# Nanobody variants against an OsmC family protein from Limosilactobacillus

Target: MGDSEWAIKNQAREHTFMCDTIKSDGQETGPNPVEYLTGAVNSCVTMSAGMVIKSHQLAIKNFHLTTSATTKDLGHSQSIVTKMHLQVAMDTDLSKEEQQSFVDHVLAVSTVYQTVAKAVAMTVTIAE

Starting nanobody, numbered sequentially along the chain: EVQLVESGGGLVQAGGSLRLSCVASGISRKRAFMAWYRQPPGNERDWVATIIGSRTNYADSVKGRFTVSRDNAKNTLYLQMNSLEPEDTATYYCWDVSHAIWGQGTLVTVSS

All structures and binding outcomes here are computed, not measured.

## p.Phe33Trp, p.Ile52Leu

Should p.Phe33Trp and p.Ile52Leu be adopted, the target is predicted to be held more weakly. In the binder's CDR1, the larger Trp33 keeps Phe33's contacts with target Val52, His56, Phe102 and His105 but trades Ser101 for Leu58. In CDR2, Leu52 stays against target Glu98 and leaves Phe102 for Leu58 and Leu94. Either change could be responsible, and the starting design remains the current lead.

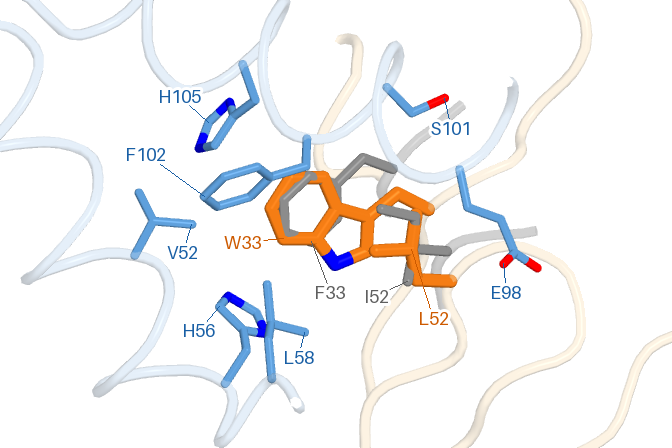
p.Phe33Trp and p.Ile52Leu near target His56, Leu58 and Phe102, with old side chains gray, new ones orange and target residues blue. Only one of the repeated predictions is pictured each time, with dashes for its possible hydrogen bonds; some don't hold up in repeat predictions, and the text doesn't count them.

## p.Phe33Tyr, p.Gly53Tyr

The thing to know about p.Phe33Tyr with p.Gly53Tyr is that it greatly weakens the predicted interaction. No reliable pose emerges. Tyr33 adds a hydroxyl to a closely surrounded ring, while Tyr53 adds bulk where glycine only grazes target Glu98, so crowding is possible.

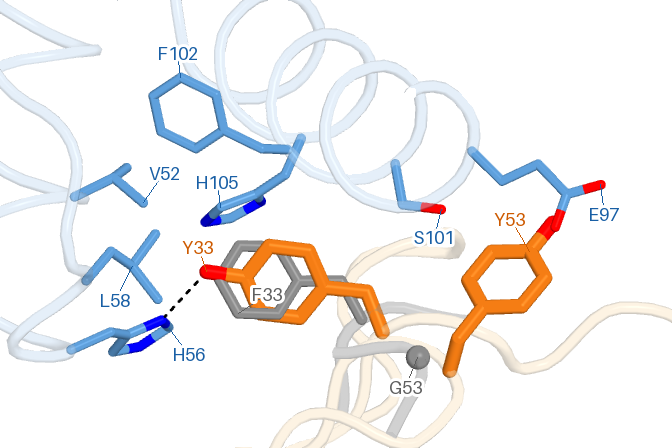
p.Phe33Tyr and p.Gly53Tyr with target Val52, His56 and Phe102.

## p.Ala32Ile, p.Ile52Leu, p.Arg55Ser

This variant is expected to gain affinity, and becomes the current lead. Ala32 has no stable contact, whereas the longer Ile32 lies against target Glu97, Glu98 and Ser101. Leu52 again moves from target Phe102 to Leu58 and Leu94. Ser55 gives up arginine's salt bridge to target Asp93, and binder Trp47 loses its hydrogen bond to target His56. The new packing may outweigh these losses, though no change is tested alone.

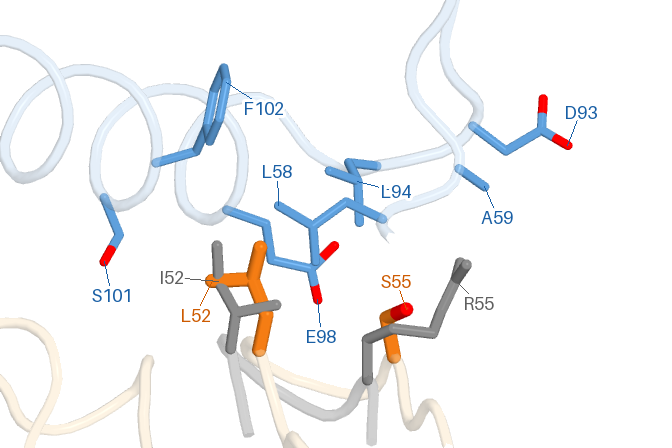
p.Ile52Leu and p.Arg55Ser near target Leu58, Asp93 and Leu94.

## p.Ile32His, p.Thr50Asn

According to the structural model, p.Ile32His with p.Thr50Asn sharply decreases binding. The pose is uncertain. Histidine may fit poorly where Ile32 packs, and asparagine may not reproduce the hydrogen bond from CDR2's Thr50 to target His56.

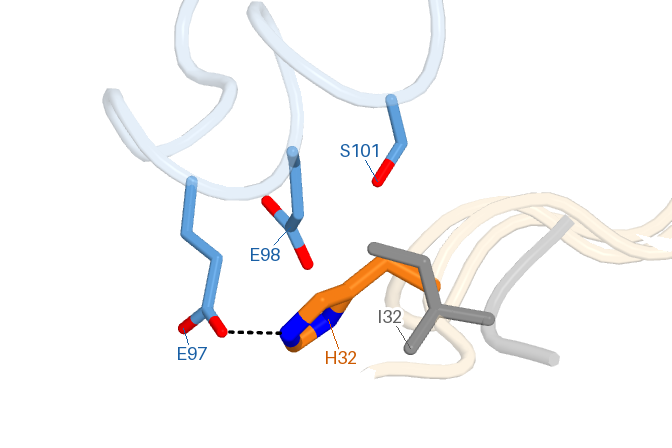
p.Ile32His beside target Glu97, Glu98 and Ser101.

## p.Ile32Phe, p.Phe33Pro, p.Leu52Tyr

With these changes in place, the binder is predicted to bind far worse, and it cannot be placed with confidence. Proline removes the aromatic ring at 33 and constrains the backbone, while rings at 32 and 52 may overfill sites that suit branched aliphatic side chains.

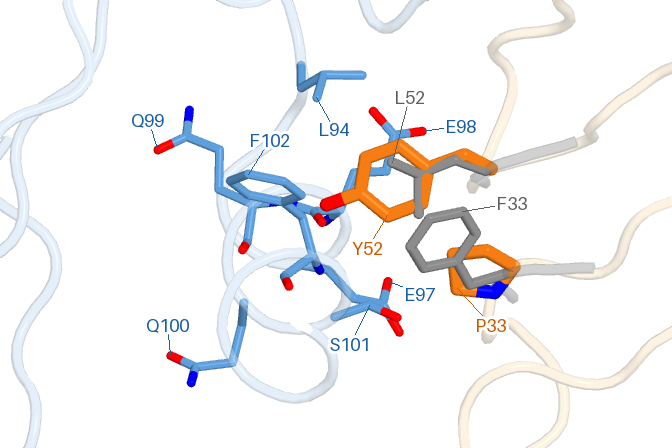
p.Leu52Tyr and p.Phe33Pro laid onto the earlier pose, near target Leu94, Glu98 and Phe102.

## p.Arg31Leu, p.Asn57Ser, p.Ser98Asn, p.His99Arg

Should this set be adopted, the modelled grip on the target tightens. Binder Ser57 keeps asparagine's contact with target Gln57 and adds a hydrogen bond to the His56 backbone. In CDR3, Asn98 packs against target Ser101 and hydrogen-bonds to its backbone, where the shorter serine only brushes it. Positions 31 and 99 make no lasting contact before or after, so the new bonds are the likelier explanation. All four changes enter the current lead.

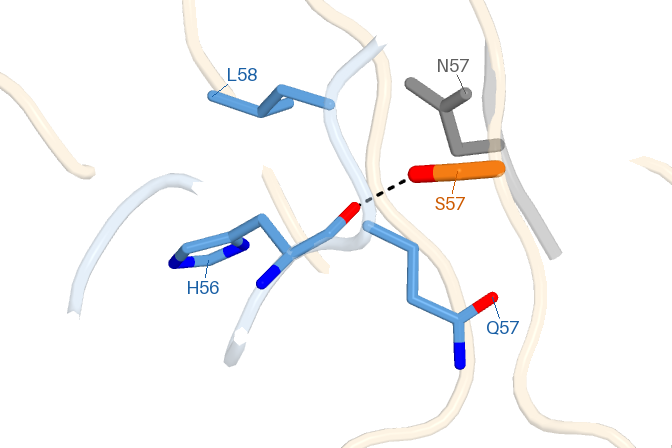
p.Asn57Ser beside target His56, Gln57 and Leu58.

## p.Ile32Pro, p.Phe33Gln, p.Leu52Asp

The thing to know about this combination is that the computed interaction is much weaker. There is no trustworthy pose. It replaces three hydrophobic packing residues, and Asp52 would bring a negative charge near target Glu98 and the nonpolar Leu58 and Leu94.

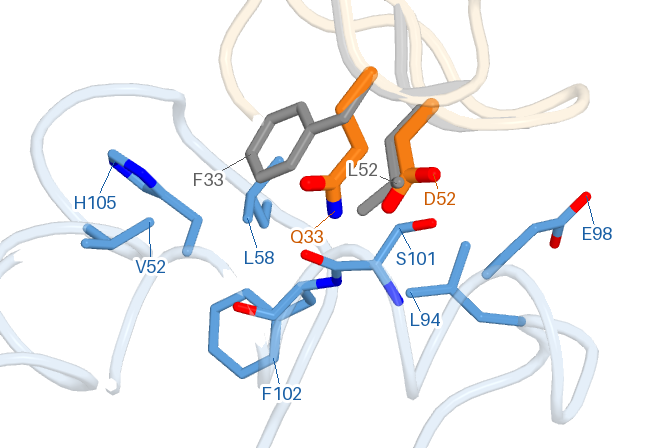
p.Phe33Gln and p.Leu52Asp laid onto the earlier pose, near target Leu58, Glu98 and Phe102.

## p.Phe33Leu, p.Ala35Gly, p.Ser55Asp, p.Val97Gln

This variant is predicted to lose a great deal of affinity, with no settled binding mode. Leu33 is hydrophobic but lacks a flat aromatic face, and Gln97 replaces the valine that rests against target His105. Ala35 and Ser55 only skim the target, yet their replacements could also contribute.

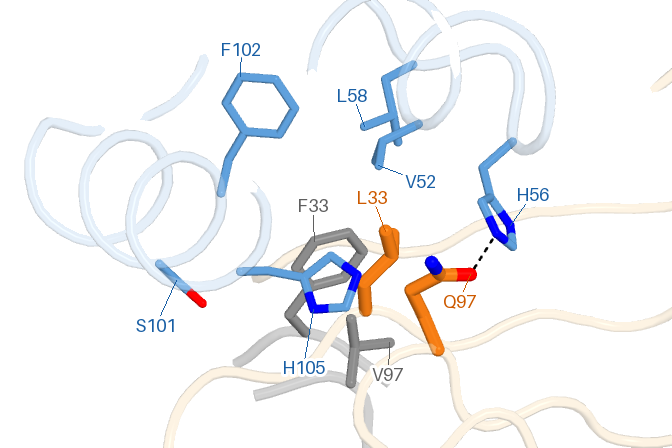
p.Phe33Leu and p.Val97Gln with target His56, Phe102 and His105.

## p.Ile32Asn, p.Phe33Ser, p.Asn98Thr

According to the model, these changes decrease binding steeply and leave the pose unresolved. Small polar residues at 32 and 33 probably strip away much of CDR1's packing, obscuring any effect of Thr98 at target Ser101.

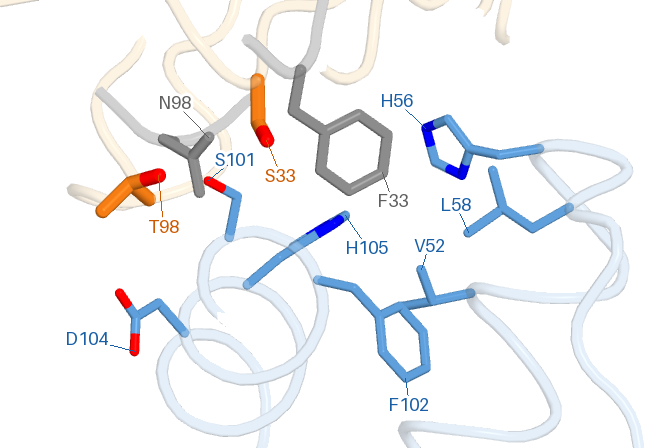
p.Phe33Ser and p.Asn98Thr with target Ser101, Phe102 and His105.

## p.Phe33Ala, p.Gly53Asn

With p.Phe33Ala and p.Gly53Asn in place, predicted binding is far poorer. No dependable complex forms in the model. Alanine would leave the ring's site largely empty, and Asn53 may crowd target Glu98 or strain CDR2.

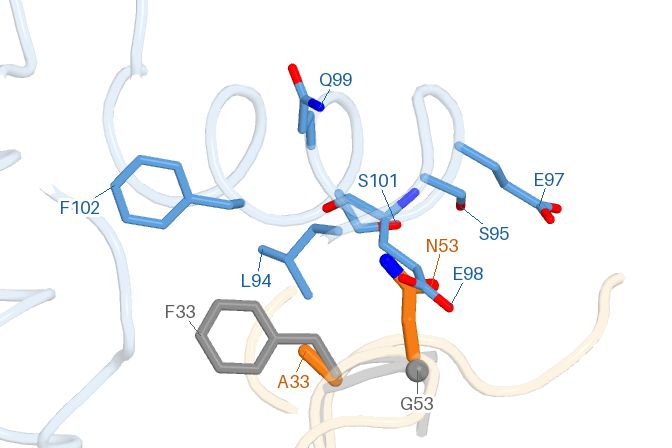
p.Phe33Ala and p.Gly53Asn laid onto the earlier pose, near target Glu98, Ser101 and Phe102.

## p.Thr50Ala, p.Asn98Tyr

Should p.Thr50Ala and p.Asn98Tyr be adopted, the target is expected to be held much more weakly. The pose is again doubtful. Alanine cannot make threonine's side-chain hydrogen bond to target His56, and tyrosine may be too large for Asn98's place beside target Ser101.

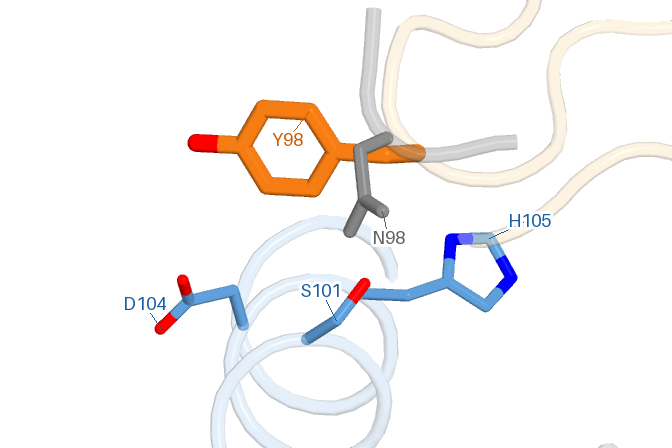
p.Asn98Tyr beside target Ser101, Asp104 and His105.

## p.Ser28Thr, p.Phe33Trp, p.Ser55Phe, p.Asn98Gly

The thing to know about this set is that it leaves the predicted interaction about the same. Trp33 keeps all of phenylalanine's partners and adds target Leu58. Phe55 covers target Leu58, Ala59 and Leu94, far more than serine reaches. However, Gly98 loses the bond to target Ser101, and binder Ile32 and Leu52 shed some packing. Position 28 makes no stable contact either way. Gains and losses may cancel, and the current lead stands.

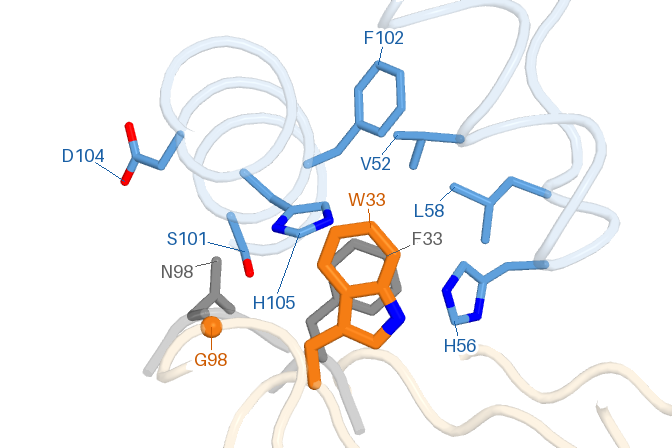
p.Phe33Trp and p.Asn98Gly with target Leu58, Ser101 and Phe102.

## p.Ile32Arg, p.Val97Gln

This variant is predicted to lose affinity heavily. Arg32 forms a salt bridge with target Glu97, but binder Lys30 loses its own bridge to that residue, and Ile32's packing against target Glu98 and Ser101 disappears. Gln97 exchanges valine's packing on target His105 for a backbone hydrogen bond. Binder Asn98 also loses its bond to target Ser101. The new polar contacts appear to be poor compensation.

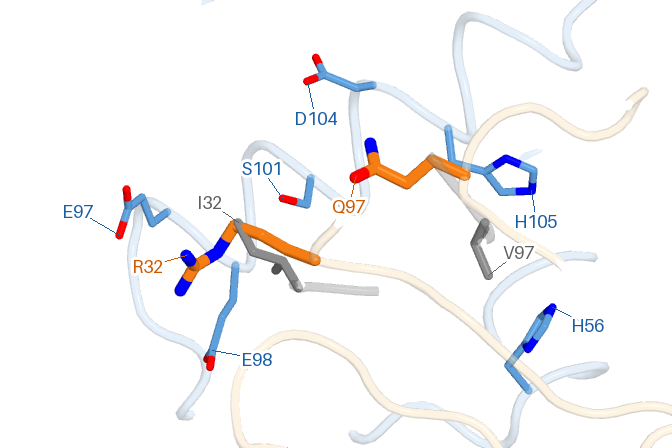
p.Ile32Arg and p.Val97Gln with target Glu97, Glu98 and His105.

## p.Arg29Gly, p.Ala100Asp

According to the structural model, p.Arg29Gly with p.Ala100Asp increases binding, and both join the current lead. Neither position, in CDR1 and CDR3 respectively, steadily touches the target before or after. Binder Trp95 gains packing against target His105, perhaps through a loop adjustment, but the contacts offer no direct explanation.

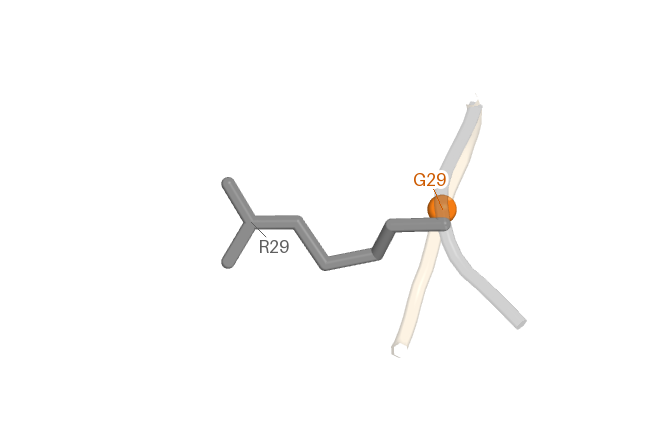
p.Arg29Gly, with no target residue close enough to draw.

## p.Ile32Val, p.Asn98Thr, p.Asp100Gly

With these changes in place, the binder is modelled as binding worse. The shorter Val32 retains target Glu98 and Ser101 but no longer reaches Glu97. Thr98 keeps the hydrogen bond to the target's Ser101 backbone without asparagine's packing, and position 100 still has no stable contact. The thinner packing may explain the loss, despite new contacts from binder Tyr37 and Val97.

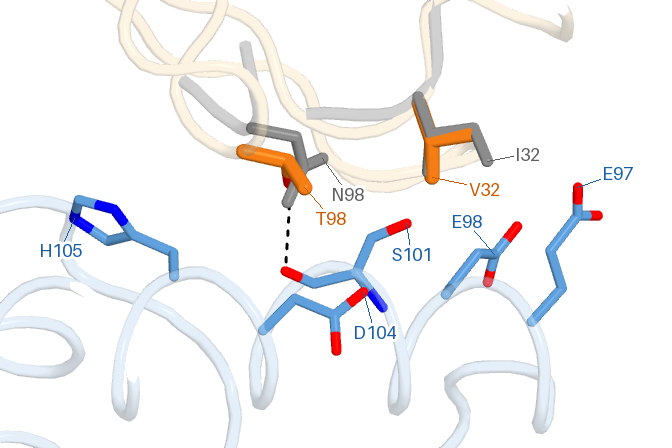
p.Ile32Val and p.Asn98Thr with target Glu97, Glu98 and Ser101.

## p.Ile32Val, p.Ser57Thr, p.Asn98Gln

Should this trio be adopted, a weaker hold is predicted. Val32 again misses target Glu97, and binder Lys30 loses its salt bridge there. Thr57 preserves serine's contacts, but Gln98, one methylene longer than asparagine, loses the hydrogen bond and scarcely meets target Ser101. Side-chain length seems to matter at 32 and 98.

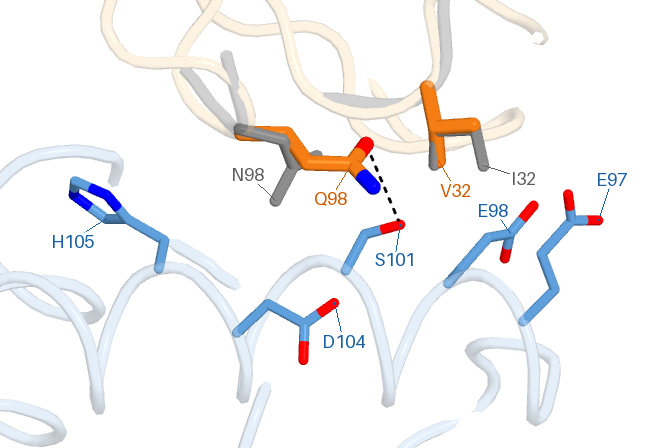
p.Ile32Val and p.Asn98Gln with target Glu97, Glu98 and Ser101.

## Overall best design

The best design carries p.Arg29Gly, p.Arg31Leu, p.Ala32Ile, p.Ile52Leu, p.Arg55Ser, p.Asn57Ser, p.Ser98Asn, p.His99Arg and p.Ala100Asp. It is predicted to bind far better than the start, with a confidently modelled interface.

Final sequence: EVQLVESGGGLVQAGGSLRLSCVASGISGKLIFMAWYRQPPGNERDWVATILGSSTSYADSVKGRFTVSRDNAKNTLYLQMNSLEPEDTATYYCWDVNRDIWGQGTLVTVSS

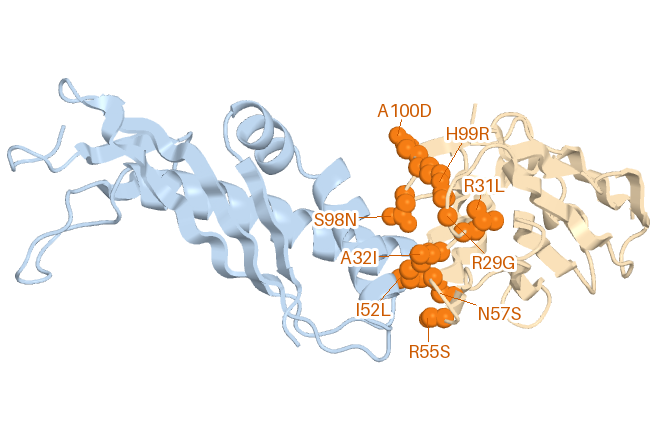
The final complex, with the target pale blue, the binder pale orange and side chains that differ from the start as orange spheres.

## What this target wants from a binder

The predictions favor an aromatic ring at binder position 33, set against the target's helical Val52, His56, Ser101, Phe102 and His105. Phenylalanine suits it, and tryptophan is tolerated in one combination. Around it, they favor Ile32 against target Glu97, Glu98 and Ser101, Leu52 against target Leu58 and Leu94, and Trp95 and Val97 against target His105. Framework Trp47 covers target His56 and Gln57.

The favored polar contacts come from binder Thr50 and Ser57 to target His56, from Asn98 to the target's Ser101 backbone, and from Lys30 to target Glu97. The starting salt bridge to target Asp93 appears dispensable.

The predictions argue against nonaromatic residues or tyrosine at 33, replacing Ile32, Thr50 or Gly53, and glutamine at 97. Every variant combines several changes, so these preferences are inferences from the pattern of outcomes.